# Editing an antibody Fv against a Desulfobulbaceae FeS cluster biogenesis protein

A tyrosine on a helix marked one side of this binding site, beside hydrophobic strand residues and a charged loop. The target was an FeS cluster biogenesis domain-containing protein from Desulfobulbaceae, possibly a single domain of it. All structures and binding effects described here were computed, not measured.

Target sequence: MLTVTAAAIENLKGYMAQNKISTPIRVTIQRSCSGMGLALALDEKKTDDKVFEEDGITFVIDGDVLSSTGKITVDYLKSSGCGCSGDGGFNITSEKKLTSSAGGCGGSCSSGCSC

Starting Fv: VH: QVQLQESGPGLVKPSETLSLTCTVSGGSIDSSNYLWGWIRQPPGKGLEWIGSIYHSGDTDYNPSLKSRVTISVDTSKNQFSLKMNSMTAADTAVYYCARDKNGSPPPGLINLIQYFDYWGQGTLVTVSS VL: QSALTQPPSVSGAPGQRVAISCTGSSANFNKSYHFHWYQQLPRTAPKLLIYGDKKRSSGVPDRFSGSQSGTSASLVITGLQPEDEADYFCQSYDFFNGVTVFGTGTKVTVL

Modelled complex:
């Protein structure tokens, strides 16, 4: 199950309309400074994707990813962003904790700033 | 047509530093559409990604090599470079530079597709006394 | 380190079909990051063959095709020709370790 906030929809719609994009938005796993996280990308729909339609935007998620995450919430946070990773203030959270590495993350981020 | 050409020494002594330069012609390295990568191939073996660099100077390194690798870019010369410290016999390989199609993603999004569409001819680097 | 495992070699006569598998662990690989394929002719640099799982690079004949299932990919060559004798490498992104990984490589021999 996917929940996309009005703030996130507004930001995606603006970008997509300005650049004439109708391509689906994929929610996927990526490595971040603090470990495993979720990210948004432009991608075409694949056969085994779970598909969600929100206000004219198509979201796709690999079924295996969704099984690992449970419910996913896509939000846009302007009040806490530092802008250092180029994520534009999107905040993507999941019901289930993503698997952390036994070796841990060797990277570092400044406190109070998401990278 | 974009072309890449590696240059540097073909022989490096153990424990010393490898220094290679890739010269790009037929296109500008100062572009947000691409990164510029180094890949190596030990004789008779497979390919290993070393790292890639943005035109801005931001780098992305293979974690297994990060502690001894530095990649740099000089946009005024349309070149990017690889330095690798503490060379050993295990580092003997053909070193390729390549154009990395993973450019700057849309704001707040990532790119899911990273591949190398143009490659240099490669330069053999032998680590021997 | 994670690996994309390929058979060391495959062979076929001219005109035949050969397939090359590329298998990765779901702990390290995810189909969202796509698979790409490279051809390396003897003593030459690799050349991009297939990107985005199934899209052929410019100038690549349609007898080359790619597919993807789960954390595995396949390259198929139909109508095998003598010039197809080369090493073939798959490539994908290990999202767990944050590293681009090439497959172990497959030598195609044309009999």
């Amino acid at each position: 199950m996917l929940t996309v906030t009005a703030a996130a929809i507004e930001n995606l719609k603006g970008y997509m309309a300005q650049n004439k994009i109708s391509t689906p938005i994929r929610v996927t796993i990526q490595r971040s400074c603090s470990g495993m996280g979720l990210a948004l990308a432009l991608d075409e729909k694949k056969t085994d994707d779970k598909v969600f339609e929100e206000d004219g935007i198509t979201f796709v998620i690999d079924g295996d990813v969704l099984s690992s995450t449970g419910k996913i919430t896509v939000d846009y946070l302007k009040s806490s962003g530092c802008g250092c990773s180029g994520d534009g203030g999107f905040n993507i959270t999941s019901e289930k904790k993503l698997t952390s590495s036994a070796g841990g993350c060797g990277g570092s981020c400044s406190s109070g700033c998401s990278c | 047509q974009v072309q890449l050409q590696e240059s540097g020494p073909g022989l490096v002594k153990p424990s010393e530093t490898l220094s290679l330069t890739c010269t790009v012609s037929g296109g500008s390295i100062d572009s947000s559409n691409y990164l510029w990568g180094w890949i190596r191939q030990p004789p008779g073996k497979g390919l290993e990604w070393i790292g890639s660099i943005y035109h801005s100077g931001d780098t992305d390194y293979n974690p297994s090599l990060k502690s001894r690798v530095t990649i740099s870019v000089d946009t005024s010369k349309n070149q990017f470079s690889l330095k690798m410290n503490s060379m050993t016999a295990a580092d003997t390989a053909v070193y390729y530079c390549a154009r990395d199609k993973n450019g700057s993603p849309p704001p707040g999004l990532i790119n899911l597709i990273q591949y190398f569409d143009y490659w240099g001819q490669g330069t053999l680097v032998t680590v021997s006394s | 380190q994670s690996a994309l495992t390929q058979p060391p070699s495959v062979s076929g006569a001219p005109g035949q079909r050969v397939a090359i598998s590329c298998t990765g662990s779901s702990a390290n690989f995810n189909k969202s990051y796509h698979f790409h394929w490279y051809q390396q002719l003897p003593r030459t640099a690799p050349k991009l063959l297939i990107y985005g799982d199934k899209k052929r690079s410019s100038g690549v004949p349609d007898r080359f095709s790619g597919s993807q299932s789960g954390t595995s990919a396949s390259l198929v060559i139909t109508g095998l020709q003598p010039e197809d004798e080369a090493d073939y490498f798959c490539q994908s992104y290990d999202f767990f370790n944050g590293v681009t990984v090439f497959g172990t490589g497959t030598k195609v021999t044309v009999l």

Numbering is sequential along each chain, with binder residues marked heavy or light. Each design was made from, and compared with, the best one so far, called the parent sequence.

## Light Phe96Leu

Light Phe96, in CDR-L3, rested against target Ser101. With leucine in its place, the binder was predicted to bind far worse, and no reliable pose emerged. Leucine may have lacked the ring's broad packing surface, although the Ser101 contact hardly explained so large a loss.

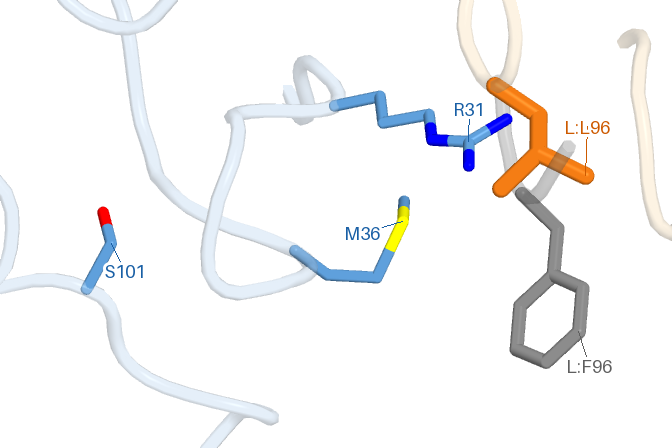
Light Phe96Leu, with the old side chain gray, the new one orange, and target Arg31, Met36 and Ser101 blue. Each close-up shows one of several predicted models, with close polar atoms joined by dashes; the text follows the consensus of the predictions, so the two can differ.

## Heavy Pro106Gly + Leu112Lys, light Asn30Arg + Lys55Glu

In CDR-H3, heavy Pro106 touched target Tyr15, and heavy Leu112 lay across target Arg26, Thr28, Ala41 and Asp43. Light Asn30 grazed target Thr28, Asp62 and Val65, and light Lys55 grazed target Glu44.

Predicted binding worsened sharply, with no dependable pose. A looser loop or like charges near target Arg26 and Glu44 could have contributed.

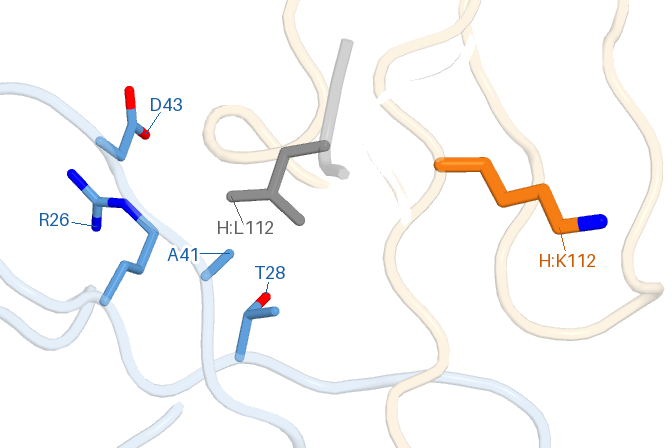
Heavy Leu112Lys laid onto the earlier pose, near target Arg26, Thr28, Ala41 and Asp43.

## Heavy Leu109Phe, light Ser32Gly + His34Asn

Heavy Leu109, in CDR-H3, sat against target Leu40, Ala41 and Leu42. In CDR-L1, light Ser32 and His34 hydrogen-bonded to target Thr28 and Asp43, respectively.

The combination was highly favorable for modelled binding and became the parent sequence. Heavy Phe109 kept leucine's contacts and also reached target Leu12 and Ile25. Light Gly32 made no stable contact, while light Asn34 hydrogen-bonded to target Lys46. The pose shifted, bringing light Phe96 onto target Gln30 and parting light Lys31 from target Lys46 and Asp48. The larger ring plausibly filled a hydrophobic patch better, but its contribution was not isolated.

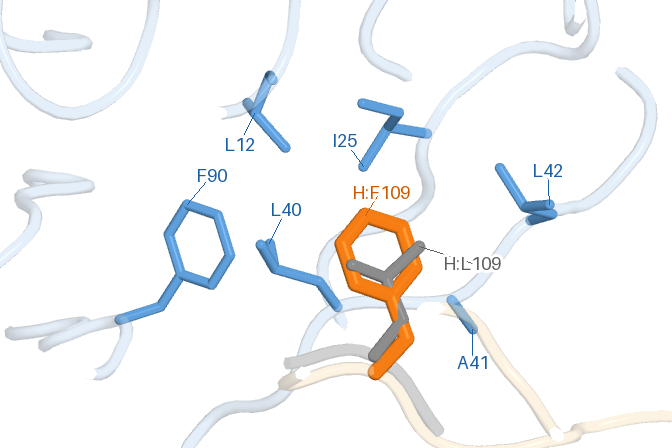
Heavy Leu109Phe among target Leu12, Ile25, Leu40, Ala41, Leu42 and Phe90.

## Heavy Gly108Ile + Phe109Lys, light Tyr33Trp + Phe96Thr

Heavy Gly108 brushed target Leu40 and Phe90, next to heavy Phe109 on the hydrophobic patch. Light Tyr33 grazed target Lys46, and light Phe96 covered target Gln30, Arg31 and Met36.

In the prediction, this variant performed far worse than the parent sequence. The pose moved, with heavy Ile108 on target Tyr15, Leu40, Ala41 and Leu42, while heavy Lys109 and light Thr96 found no lasting partners. Heavy Ile110 lost its backbone hydrogen bond to target Leu40. The loop may have rearranged to avoid burying a charge.

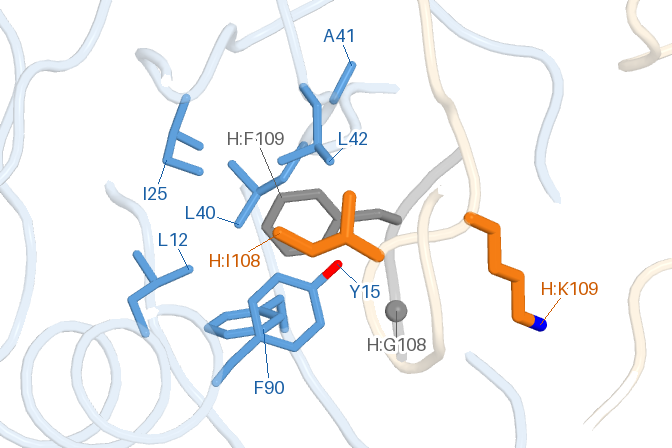
Heavy Gly108Ile + Phe109Lys near target Leu12, Tyr15, Ile25, Leu40 and Leu42.

## Heavy Pro106Ser

Heavy Pro106 nestled against target Tyr15 and Leu42. With serine there, computed affinity fell steeply, and the binder could not be placed reliably. Proline probably supplied both a nonpolar surface and a backbone constraint that serine lacked.

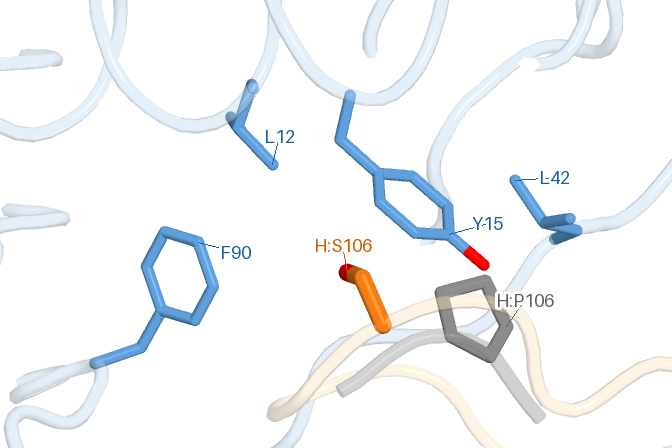
Heavy Pro106Ser laid onto the earlier pose, beside target Leu12, Tyr15, Leu42 and Phe90.

## Heavy Gly108Leu + Ile110Thr, light Tyr33Val + Phe96Trp

Heavy Ile110 touched target Gln30 and Ala39 and paired backbone to backbone with target Leu40. Light Phe96 covered target Gln30, Arg31 and Met36, while heavy Gly108 and light Tyr33 made only glancing contacts.

The binder was now expected to bind much less readily, and no convincing pose was found. Threonine's polarity or crowding by the larger side chains may have been responsible.

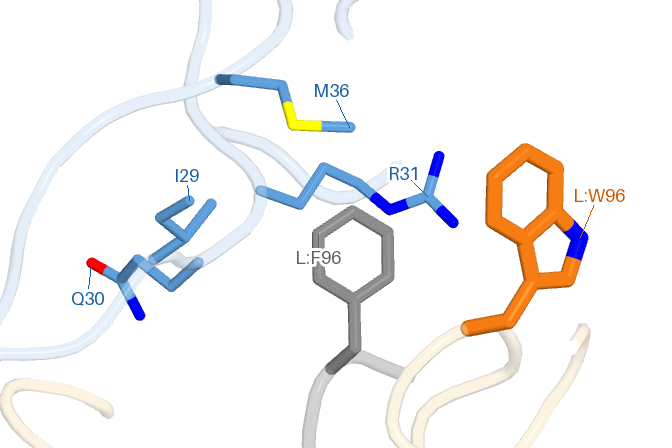
Light Phe96Trp laid onto the earlier pose, near target Ile29, Gln30, Arg31 and Met36.

## Heavy Ile110Phe + Leu112Gly, light Tyr33Phe + Asn34Ser

Heavy Ile110 met target Gln30, Ala39 and Leu40, and heavy Leu112 met target Ala41 and Asp43. Light Tyr33 brushed target Lys46, to which light Asn34 was hydrogen-bonded.

With these edits in place, predicted binding was far weaker and the pose uncertain. Adding bulk at one position and removing a side chain nearby plausibly spoiled the fit along the target strand.

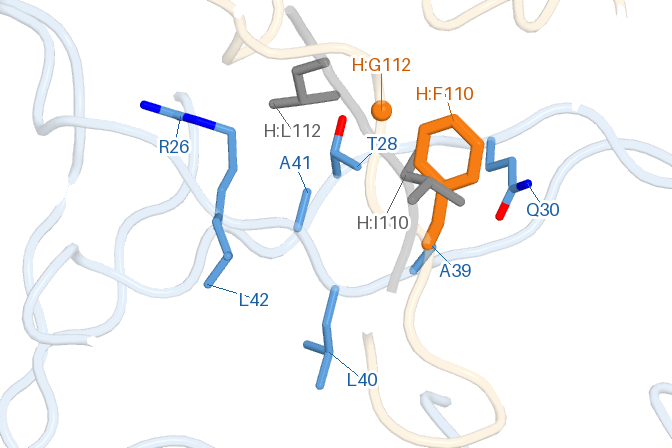
Heavy Ile110Phe + Leu112Gly near target Gln30, Ala39, Leu40 and Ala41.

## Heavy Phe109Thr, light Lys31Glu + Phe95Val

Heavy Phe109 occupied the hydrophobic patch, light Lys31 formed salt bridges with target Asp62 and Asp64, and light Phe95 skimmed target Thr28 and Ile29.

Modelled binding worsened greatly, leaving no trustworthy pose. Threonine was probably too small and polar for the patch, and glutamate may have been repelled by the aspartates.

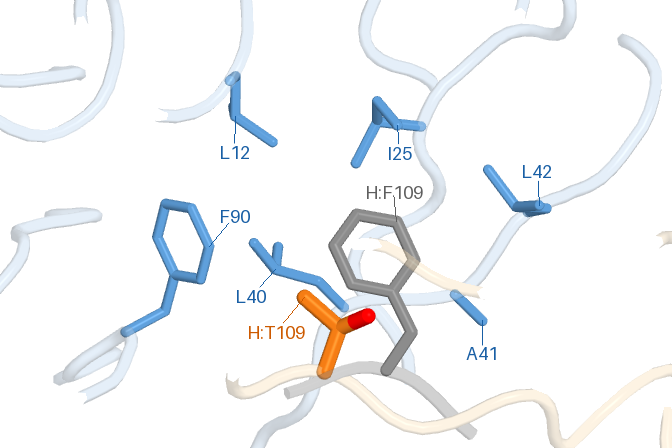
Heavy Phe109Thr among target Leu12, Ile25, Leu40 and Leu42.

## Heavy Phe109Thr + Leu112Gln, light Phe95Leu

Heavy Phe109 lay on the same patch, heavy Leu112 touched target Ala41 and Asp43, and light Phe95 just reached target Thr28 and Ile29.

This set was strongly unfavorable for predicted binding and gave no reliable pose. Light Lys31 was retained this time, suggesting that its charge could not compensate for reduced hydrophobic packing.

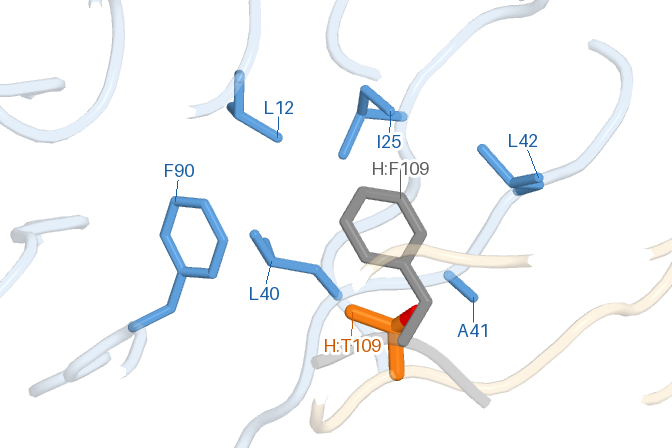
Heavy Phe109Thr beside target Leu12, Ile25, Leu40, Ala41, Leu42 and Phe90.

## Heavy Gly108Ser + Ile113Val, light Lys55Arg + Asn97Ser

Heavy Gly108 grazed target Leu40 and Phe90, and heavy Ile113 grazed target Asp43. Light Lys55 formed a salt bridge with target Glu44, and light Asn97 hydrogen-bonded to target Arg31.

The variant was computed to perform worse than the parent sequence. Heavy Ser108 gained hydrogen bonds to the backbones of target Leu40 and Phe90, and light Arg55 kept the salt bridge. However, heavy Val113 and light Ser97 had no stable contacts, heavy Pro107 left target Tyr15, and heavy Phe109 left target Ile25. The new bonds apparently did not repay those losses.

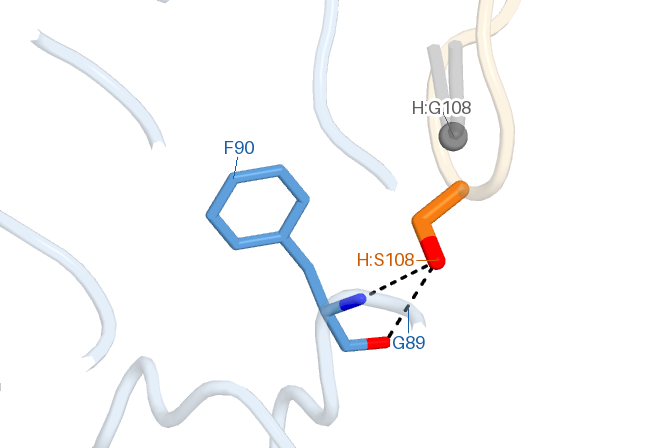
Heavy Gly108Ser beside target Gly89 and Phe90.

## Heavy Pro106Thr + Phe109Leu, light Phe96Tyr

Heavy Pro106 touched target Tyr15 and Leu42, heavy Phe109 filled the hydrophobic patch, and light Phe96 met target Gln30, Arg31 and Met36.

Expected affinity dropped sharply, without a dependable pose. Heavy Leu109 had supported a pose in the starting design, so losing the proline or adding tyrosine's hydroxyl may also have mattered.

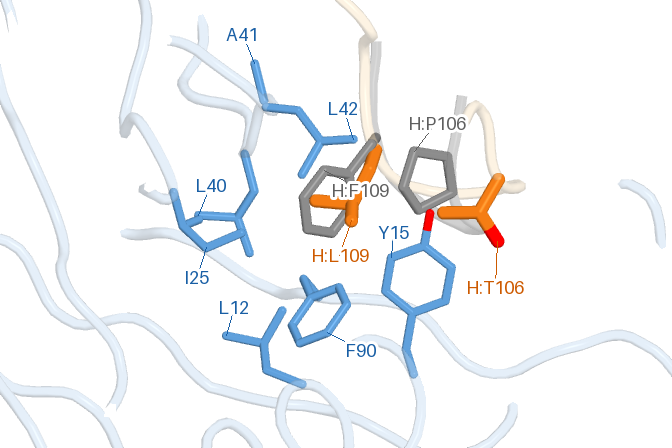
Heavy Pro106Thr + Phe109Leu near target Leu12, Tyr15, Ile25, Leu40 and Leu42.

## Heavy Leu112Ile

Heavy Leu112 rested on target Ala41 and Asp43. With isoleucine, the binder was predicted to bind more readily, and this became the parent sequence. Heavy Ile112 kept the same partners, while light Asn34 gained a hydrogen bond to target Asp43. Branching nearer the backbone may have adjusted the local fit while preserving nonpolar contact.

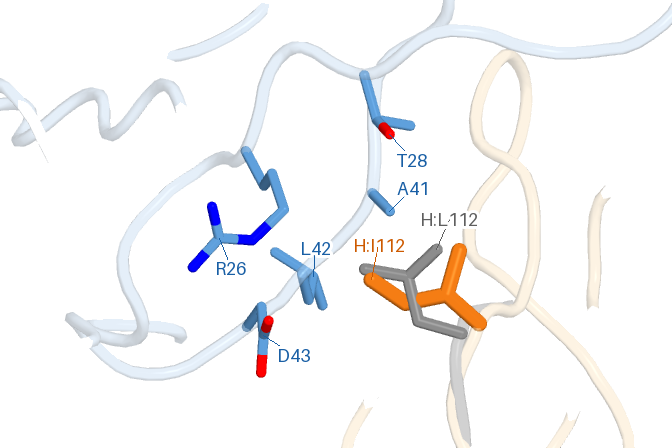
Heavy Leu112Ile near target Arg26, Thr28, Ala41, Leu42 and Asp43.

## Heavy Asp30Ser, light Asn28Lys + Asp53Asn + Lys54Tyr

Light Asp53, in CDR-L2, formed a salt bridge with target Lys46. Its neighbor light Lys54, light Asn28 in CDR-L1 and heavy Asp30 in CDR-H1 had no stable target contacts.

With these edits, the binder was modelled to bind better, and all were carried forward. Light Lys28 lay against target Asp64, light Tyr54 hydrogen-bonded to target Glu44, and light Tyr33 settled onto target Arg26 and Asp62. Light Asn53 only brushed target Lys46. Wider contact with the acidic surface plausibly outweighed the lost salt bridge, though no edit was tested alone.

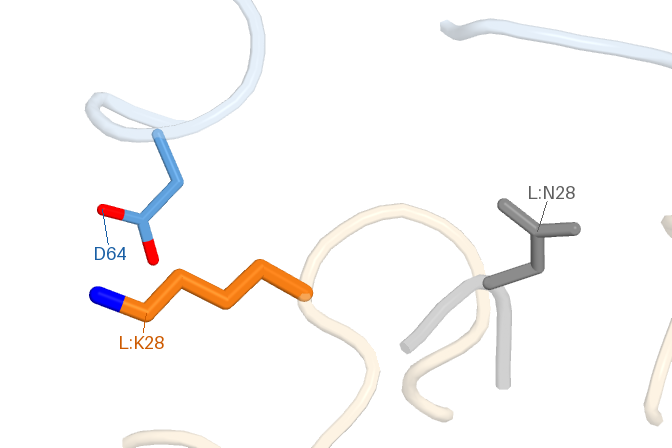
Light Asn28Lys beside target Asp64, with the old binder laid onto the new pose.

## Heavy Ile112Thr, light Lys28Ile + Phe29Tyr + Asn53Thr

Heavy Ile112 touched target Ala41 and Asp43, and light Lys28 touched target Asp64. Light Phe29 lay against target Ile29 and Ser68, and light Asn53 grazed target Lys46.

Predicted binding worsened greatly. Heavy Thr112 kept target Ala41 and hydrogen-bonded to the target Leu42 backbone. Light Ile28 stayed on target Asp64, light Tyr29 met target Ile29 and Met36, and light Thr53 had no steady partner. Heavy Pro106 lost target Leu42, and heavy Pro107 lost target Tyr15. Poorer proline packing and less positive charge near the aspartates were possible causes.

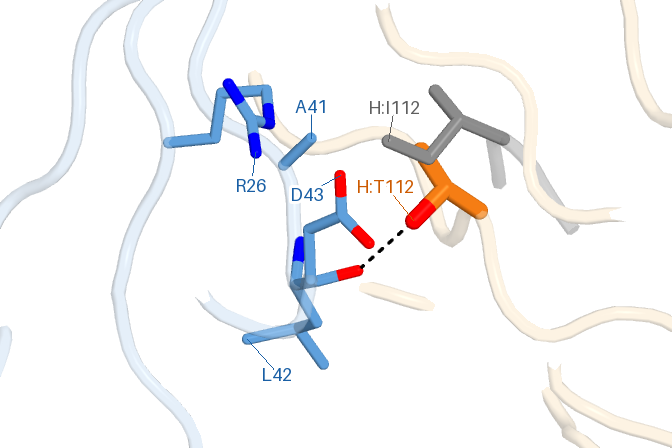
Heavy Ile112Thr near target Arg26, Ala41, Leu42 and Asp43.

## Heavy Pro106Arg + Phe109His + Ile113Lys, light Asn53Ala

Heavy Pro106 met target Tyr15 and Leu42, and heavy Phe109 covered the hydrophobic patch. Heavy Ile113 skimmed target Leu42 and Asp43, and light Asn53 skimmed target Lys46.

The edits were very unfavorable for computed binding, and no credible pose resulted. Charged and polar side chains probably suited this largely nonpolar surface poorly.

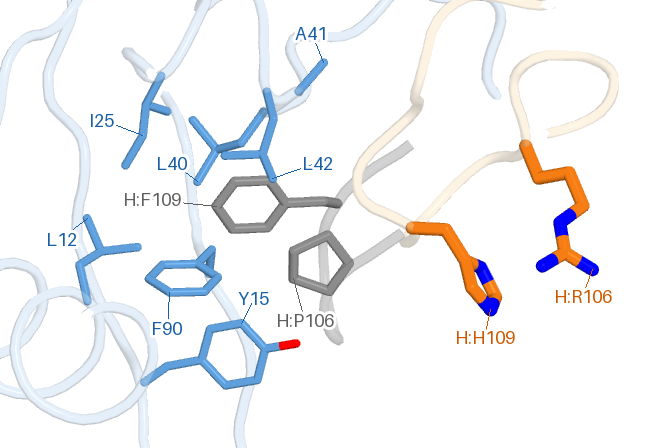
Heavy Pro106Arg + Phe109His laid onto the earlier pose, near target Leu12, Tyr15, Ile25, Leu40 and Leu42.

## The final design and what this target wants

The best design carried heavy Asp30Ser + Leu109Phe + Leu112Ile and light Asn28Lys + Ser32Gly + His34Asn + Asp53Asn + Lys54Tyr. It was predicted to bind far better than the starting Fv, with a confidently modelled interface.

Final Fv: VH: QVQLQESGPGLVKPSETLSLTCTVSGGSISSSNYLWGWIRQPPGKGLEWIGSIYHSGDTDYNPSLKSRVTISVDTSKNQFSLKMNSMTAADTAVYYCARDKNGSPPPGFINIIQYFDYWGQGTLVTVSS VL: QSALTQPPSVSGAPGQRVAISCTGSSAKFNKGYNFHWYQQLPRTAPKLLIYGNYKRSSGVPDRFSGSQSGTSASLVITGLQPEDEADYFCQSYDFFNGVTVFGTGTKVTVL

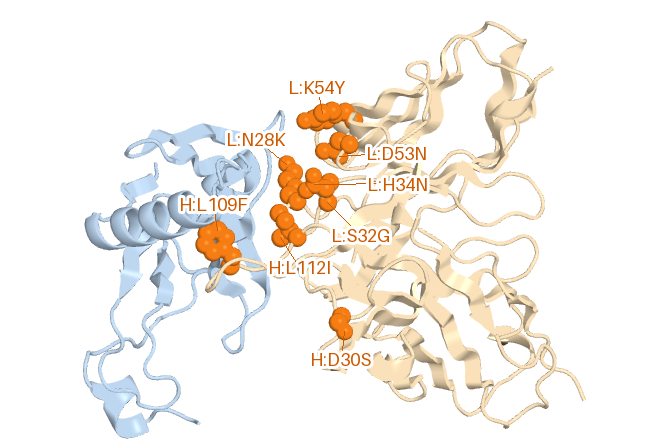
The final complex, with the target pale blue, the binder pale orange and side chains that differ from the start as orange spheres.

The predictions favored a nonpolar CDR-H3. Heavy Pro106 and Pro107 sat against target Tyr15, while heavy Phe109 reached from target Leu40 and Leu42 to Leu12 and Ile25. Heavy Ile110 paired with the target Leu40 backbone, and heavy Ile112 was preferred over leucine beside target Ala41.

In the light chain, they favored Phe96 over leucine, its ring ending up against target Ile29, Gln30, Arg31 and Met36. The best design met the acidic surface with positive or hydrogen-bonding side chains: light Lys28 and Lys31 around target Asp62 and Asp64, light Asn34 at target Asp43, and light Tyr54 and Lys55 at target Glu44.

The clearest edits to avoid were heavy Pro106Ser and light Phe96Leu, each tested alone. Combined edits also argued against polar residues at heavy positions 109, 110 and 112, negative charges facing the target's acidic residues, and hydrogen bonds gained at the expense of hydrophobic packing.